# A nanobody against a YciI family protein

The starting design was a 114-residue nanobody (VHH) whose three binding loops, CDR1 to CDR3, sat against a largely helical face of a YciI family protein from Maritalea.

Target sequence: MKNFFVDLEYVVPLKEAEKHFDAHMEFVETGYEKGYFVTTGPKVPRTGGVIFAKAEDRAEFEAFCATDPFVIEGVAKITITEFIARRVIDDAGGTFARPK

Starting design: QVQLVESGGGLVQVGGSLRLSCVVSGSSFRPGRVGWYRQAPGKRREMVADISFRGRTKYAGSVKGRFTISRDNAKKTSYLQMNNVKPEDTGVYYCRLLSFYEYWGQGTQVTVSS

The two are predicted to dock like this:
Amino acid sequence: MKNFFVDLEYVVPLKEAEKHFDAHMEFVETGYEKGYFVTTGPKVPRTGGVIFAKAEDRAEFEAFCATDPFVIEGVAKITITEFIARRVIDDAGGTFARPK
Amino acid sequence: QVQLVESGGGLVQVGGSLRLSCVVSGSSFRPGRVGWYRQAPGKRREMVADISFRGRTKYAGSVKGRFTISRDNAKKTSYLQMNNVKPEDTGVYYCRLLSFYEYWGQGTQVTVSS
Repeated sequence: MKNFFVDLEYVVPLKEAEKHFDAHMEFVETGYEKGYFVTTGPKVPRTGGVIFAKAEDRAEFEAFCATDPFVIEGVAKITITEFIARRVIDDAGGTFARPK
Repeated sequence: QVQLVESGGGLVQVGGSLRLSCVVSGSSFRPGRVGWYRQAPGKRREMVADISFRGRTKYAGSVKGRFTISRDNAKKTSYLQMNNVKPEDTGVYYCRLLSFYEYWGQGTQVTVSS
């Protein structure tokens, strides 16, 4: 099990991104249903969004993220960073995949 | 302009039931997540239940098995069915719509009496 941070950056004005939000939310709900997404939300300031995720296979996860309507329609660019959760606070137990 | 109007609050006896409603106007209801939050006197507002537009639910541990959240997308309405209520369920209940923006209702009082 691997941890990912997805940095989503809008490349269009916020009003244009809003037009695609319904379709993007279908993708987000699918990500939760598949067990990938840990948390998602807008950045502050709202220049894009963030996704924290878990998946067994990086290539499979990247292929899933490419189905995001924000990416397909050219509304946003994404960067996918894999990370190792070496230390986690007690209240987040089981939130992140831990190394053995 | 988006408005959330809660209703159905009031006085209920311990062990009783109450159904809260939240009607959303001025927005697309379907893509949004609807949540119910509560604030007891002297406490922070806490999540009670949450439901996605596809019907996936989450519950606070303190209400799991007693409360049921549902939504009727055609009526732009969310419901919170509160069964087997306890004194600790007393508080102001707020509806939250999380869509492109976040919206809150004004709240409805629930008071559980012995």

Residues are numbered sequentially along each chain, without an antibody numbering scheme. All structures were predicted by computer, and every outcome was calculated from the modelled interface rather than measured.

In CDR1, binder Pro31 rested on target Asp22, and binder Arg33 formed a salt bridge with target Glu29. The binder's CDR2 residues Ser52, Phe53, Arg54 and Arg56 covered an acidic stretch of the target from Met25 to Glu33. In CDR3, binder Phe100 lay among target Leu14, Glu18, Phe21 and Arg46.

## 1. Phe100Leu

Phe100Leu was predicted to diminish binding greatly. The phenylalanine had packed against target Leu14, Glu18, Phe21 and Arg46, with a backbone hydrogen bond to Arg46, but the leucine variant could not be placed reliably. Leucine is also hydrophobic, so the site probably needed the breadth of a ring.

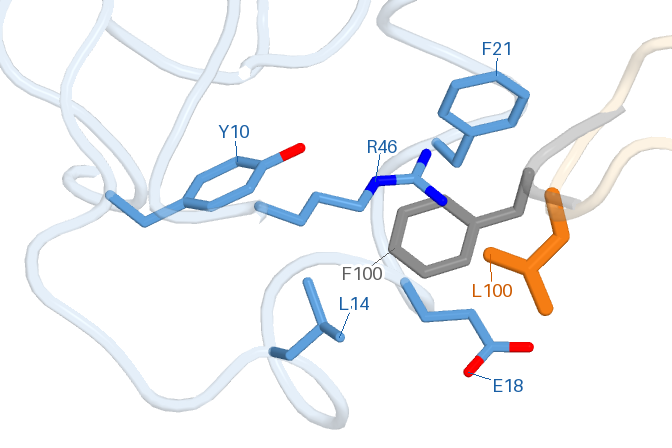
Phe100Leu laid onto the earlier pose, with the old side chain gray, the new one orange, and target Tyr10, Leu14, Glu18, Phe21 and Arg46 blue. Here and below, any dashes link polar atoms that lie close in one sampled model; some don't hold up in repeat predictions, and the text doesn't count them.

## 2. Phe100Val

With Phe100Val, predicted affinity fell far below that of the starting design. No dependable binding arrangement emerged. Valine is shorter than leucine and presumably could not span the surface around target Leu14 and Phe21.

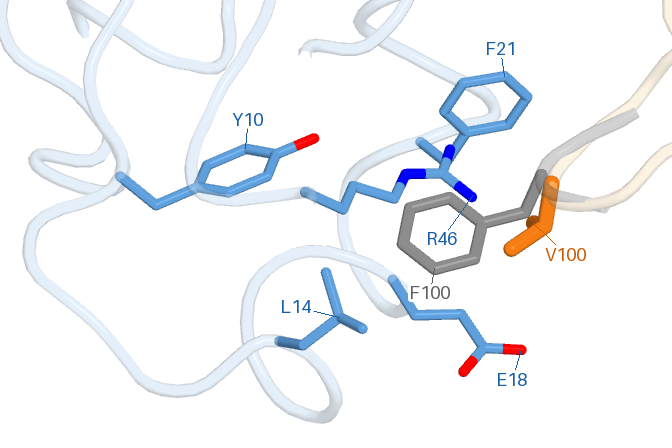
Phe100Val laid onto the earlier pose, beside target Leu14, Glu18, Phe21 and Arg46.

## 3. Pro31Val + Leu98Ile + Tyr101Asp

Pro31Val + Leu98Ile + Tyr101Asp was predicted to boost binding greatly and became the best design so far. Where proline had touched only target Asp22, Val31 also reached Phe21 and Met25. Binder Tyr101 had merely grazed the target, whereas Asp101 formed a salt bridge with target Arg46. Neither side chain at binder position 98 made steady contact.

Nearby, binder Arg30 settled against target Asp22, while binder Arg54 lost its packing against target Glu26. The added hydrophobic contact and charge pair were plausible contributors, but no substitution could be credited alone. All three were carried forward.

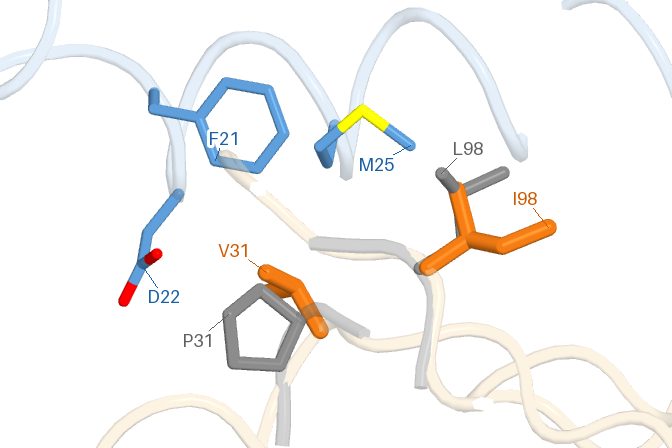
Pro31Val and Leu98Ile, with target Phe21, Asp22 and Met25.

## 4. Arg54Lys

Predicted affinity was much lower with Arg54Lys than in the best design so far. Arginine had formed salt bridges with target Glu26 and Glu33, and hydrogen bonds to Thr30 and the Glu26 backbone. Lysine still lay against Glu29 but kept only the Glu33 bridge among those polar links, and binder Arg30 stopped packing against target Asp22. Positive charge alone apparently could not replace arginine's broad, hydrogen-bonding guanidinium group.

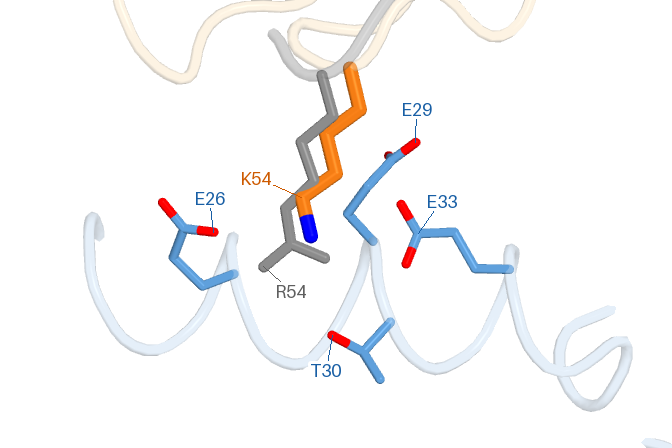
Arg54Lys beside target Glu26, Glu29, Thr30 and Glu33.

## 5. Val31Tyr + Ser52Lys + Phe100Leu

Val31Tyr + Ser52Lys + Phe100Leu was predicted to destabilize the complex severely. The binder's placement became uncertain, and with it the packing at positions 31 and 100 and the former hydrogen bond from Ser52 to target Glu29. Phe100Leu had been damaging alone in the starting design and may have sufficed here.

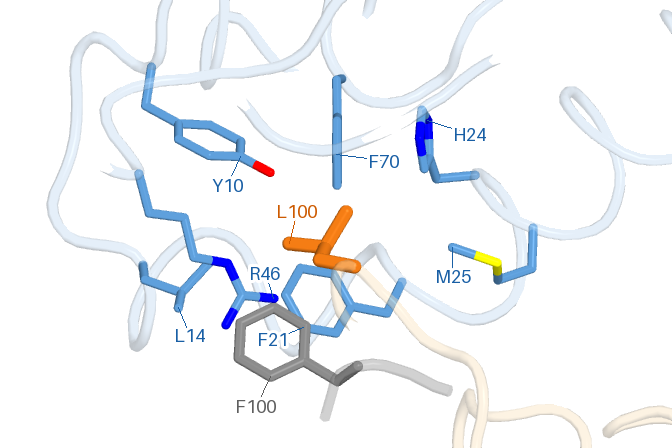
Phe100Leu among target residues including Leu14, Phe21, Met25 and Arg46.

## 6. Arg30Lys + Ser52Asp + Phe53Trp

Predicted affinity dropped steeply with Arg30Lys + Ser52Asp + Phe53Trp. Binder Arg30 had paired with target Asp22 and Glu26, and binder Phe53 had covered target Met25, Glu26 and Glu29, but the variant had no trustworthy pose. Aspartate may have repelled Glu29, serine's former partner, although the three effects could not be separated.

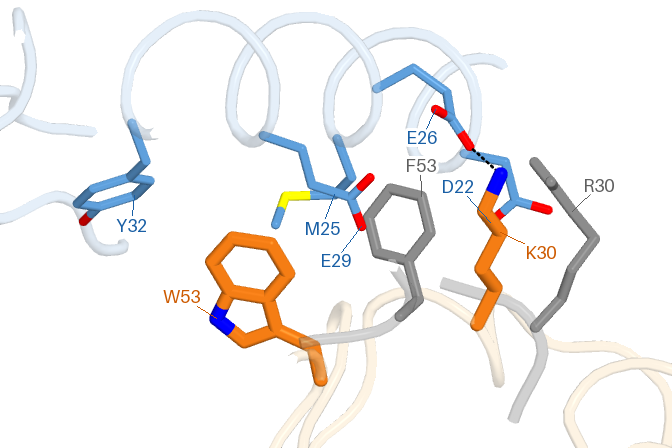
Phe53Trp and Arg30Lys, with target Asp22, Met25, Glu26, Glu29 and Tyr32.

## 7. Arg30Ser + Val31Asp + Phe100Ala

Arg30Ser + Val31Asp + Phe100Ala gave a far lower predicted affinity. The variant, which could not be positioned with confidence, had lost a salt-bridging arginine and an aromatic ring, and carried an acid where valine had touched target Phe21, Asp22 and Met25. Any of these changes could have contributed.

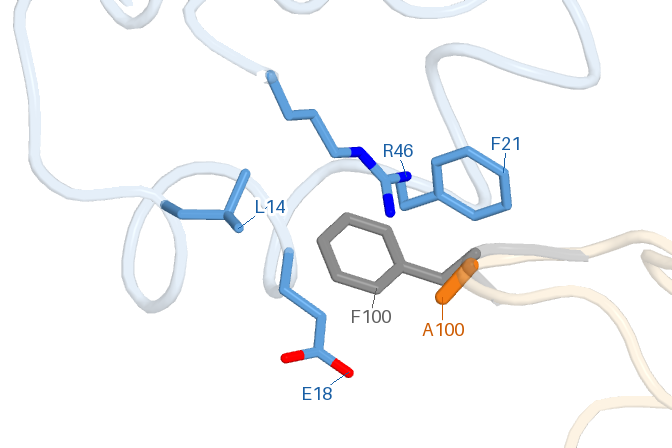
Phe100Ala laid onto the earlier pose, beside target Leu14, Glu18, Phe21 and Arg46.

## 8. Ser99Asp

Ser99Asp was predicted to diminish binding sharply. Serine had only brushed target Phe21, yet aspartate left the binding mode unresolved. So faint a contact did not explain the result, though burying a charge near a hydrophobic surface may have been costly.

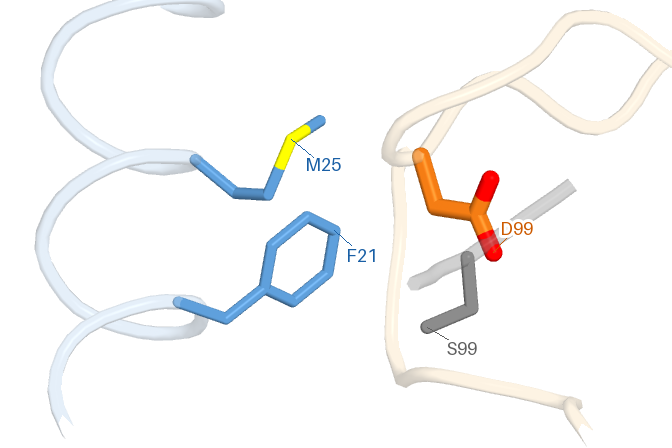
Ser99Asp near target Phe21 and Met25.

## 9. Phe100Trp

Predicted affinity rose with Phe100Trp, making this the best design so far. Tryptophan kept phenylalanine's packing and the backbone hydrogen bond to target Arg46. It also reached target Tyr10 and Ala17 and formed a hydrogen bond to Glu18. The larger indole ring, with its NH donor, seemed well suited to a hydrophobic site bordered by an acid.

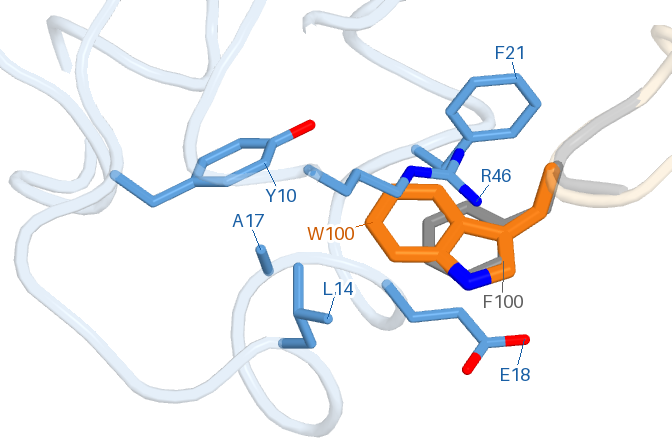
Phe100Trp among target Tyr10, Leu14, Ala17, Glu18, Phe21 and Arg46.

## 10. Arg30Val + Ser52Lys + Trp100Gln

Arg30Val + Ser52Lys + Trp100Gln was predicted to destabilize the complex greatly. No reliable pose remained. Valine could not reproduce the salt bridges to target Asp22 and Glu26, lysine was much longer than the serine beside target Glu29, and glutamine lacked the ring. Their individual shares in the loss were unknown.

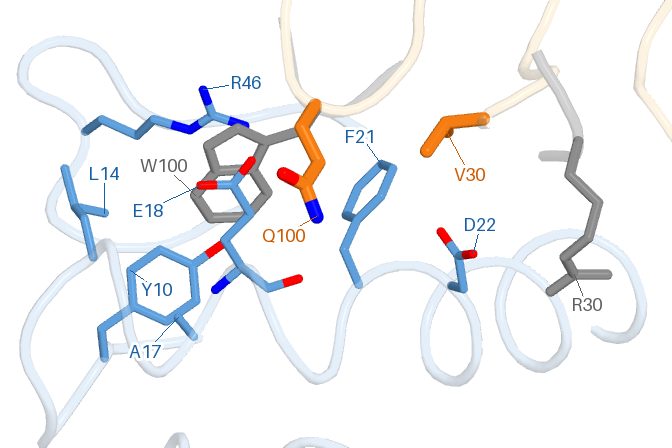
Trp100Gln and Arg30Val laid onto the earlier pose, with target residues including Leu14, Glu18, Phe21, Asp22 and Arg46.

## 11. Phe53Asn

Phe53Asn caused a large fall in predicted affinity. Phenylalanine had lain across target Met25, Glu26 and Glu29, whereas asparagine touched only Glu29. Binder Arg30 also lost its salt bridge to target Asp22. Even an acidic helix offers nonpolar surface, here from methionine and the glutamate stems, which the small amide probably covered poorly.

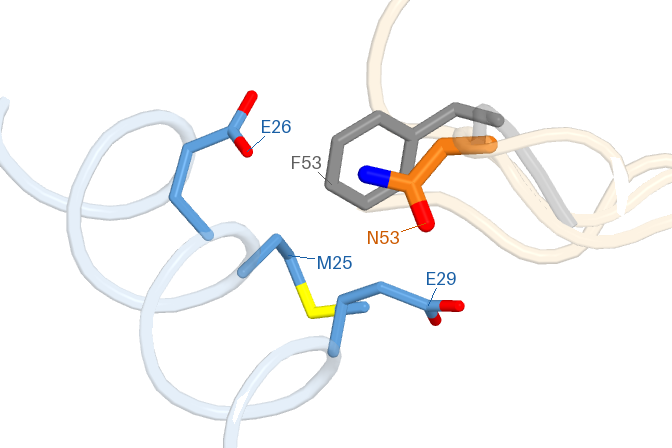
Phe53Asn beside target Met25, Glu26 and Glu29.

## 12. Arg54Tyr

With Arg54Tyr, predicted affinity was far lower. Arginine's network with target Glu26, Thr30 and Glu33 gave way to an uncertain placement. A neutral tyrosine cannot form salt bridges, and together with the lysine result this suggested that both charge and hydrogen-bonding geometry mattered.

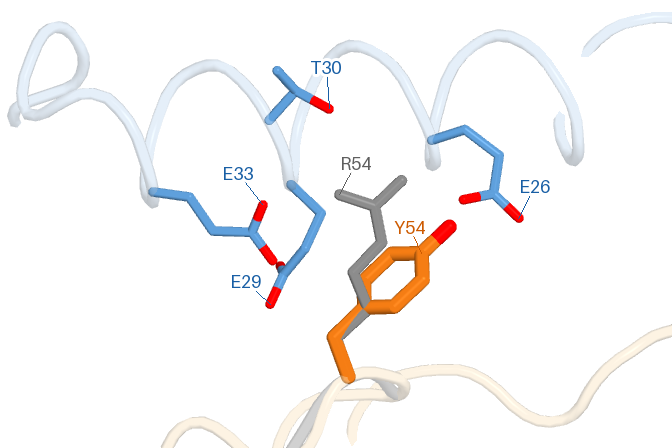
Arg54Tyr laid onto the earlier pose, beside target Glu26, Glu29, Thr30 and Glu33.

## 13. Ser99Gly

Ser99Gly left predicted affinity essentially unchanged, and serine was retained. Both residues only grazed target Phe21. The hydroxyl therefore seemed dispensable, implying that the earlier trouble with aspartate came from what it added.

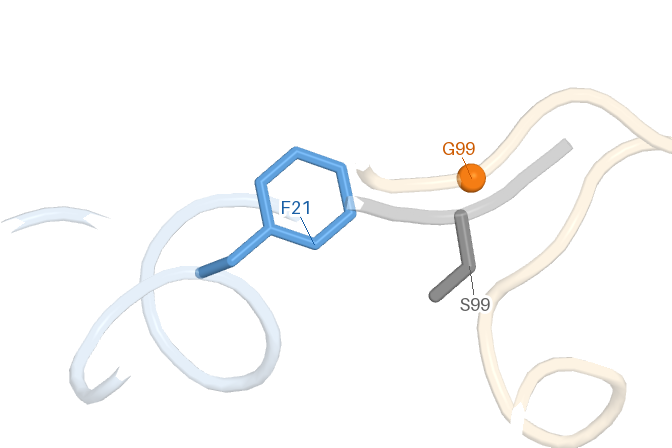
Ser99Gly near target Phe21.

## 14. Arg30Tyr

Arg30Tyr was predicted to diminish binding severely. The salt bridges to target Asp22 and Glu26 were no longer possible, and the variant found no convincing position. This single substitution supported a role for arginine's charge opposite these acids, though tyrosine's bulk may also have interfered.

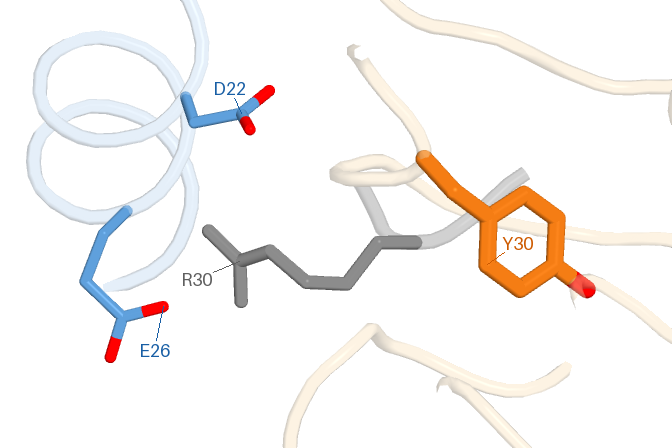
Arg30Tyr beside target Asp22 and Glu26.

## 15. Arg33Leu

Arg33Leu was predicted to stabilize the complex and was kept in the best design so far. Binder Arg33 had paired with target Glu29 at the start, but by this stage it made no steady target contact, and neither did leucine. Direct contacts did not explain the gain.

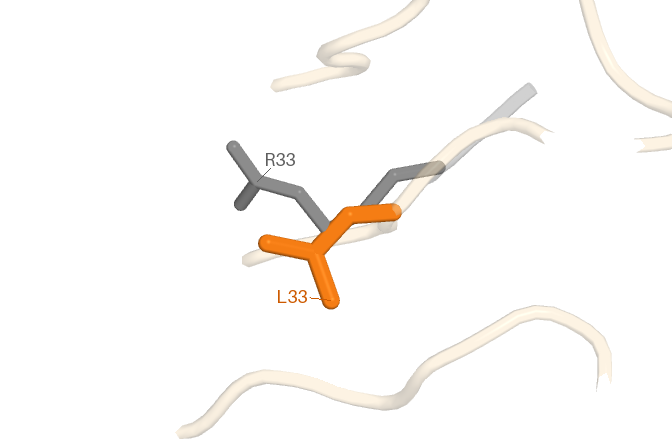
Arg33Leu, with no target residue close enough to be drawn.

## 16. Trp100Tyr

Predicted affinity fell with Trp100Tyr, so tryptophan stayed. Tyrosine hydrogen-bonded to target Glu18, lay against Glu18, Phe21 and Arg46, and preserved the backbone bond to Arg46, but it no longer reached Leu14 or Ala17. The reduced hydrophobic coverage was the likely cost.

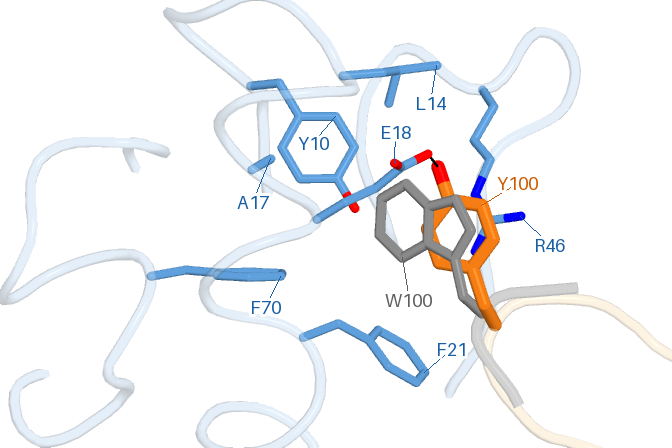
Trp100Tyr among target residues including Leu14, Ala17, Glu18, Phe21 and Arg46.

## What this target wants from a binder

The best design overall was variant 15, carrying Pro31Val + Arg33Leu + Leu98Ile + Phe100Trp + Tyr101Asp. Its predicted affinity was far higher than the starting design's, and its interface was modelled with confidence.

Final design: QVQLVESGGGLVQVGGSLRLSCVVSGSSFRVGLVGWYRQAPGKRREMVADISFRGRTKYAGSVKGRFTISRDNAKKTSYLQMNNVKPEDTGVYYCRLISWDEYWGQGTQVTVSS

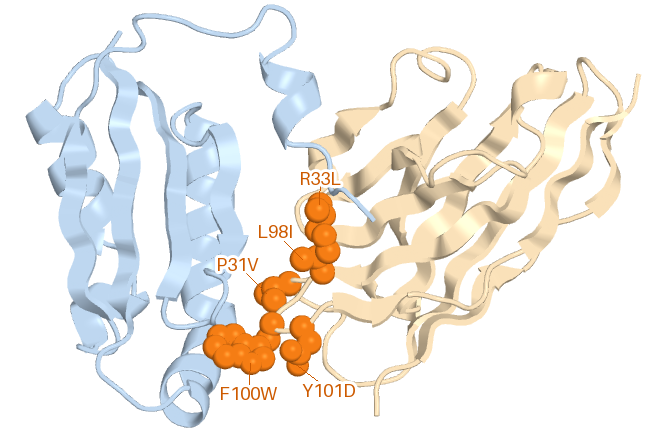
The whole final complex, with the target pale blue, the binder pale orange, and side chains that differ from the start as orange spheres.

The predictions favored a large aromatic at binder position 100, with tryptophan the best of those tried against target Leu14, Ala17, Glu18 and Phe21. Along the acidic helix, they favored arginines at binder positions 30 and 54 and a phenylalanine at 53 lying over target Met25. Binder Val31 against target Phe21 and Met25, and binder Asp101 opposite target Arg46, were favored as part of a combination. Binder Ser52 kept its hydrogen bond to target Glu29 but was never changed alone, and leucine was preferred to arginine at binder position 33 for no evident reason.

The predictions argued against smaller aliphatic residues at binder position 100, lysine or tyrosine at 54, tyrosine at 30, asparagine at 53 and aspartate at 99. Overall, they favored broad rings on the target's nonpolar patches and arginines able to span neighboring acids.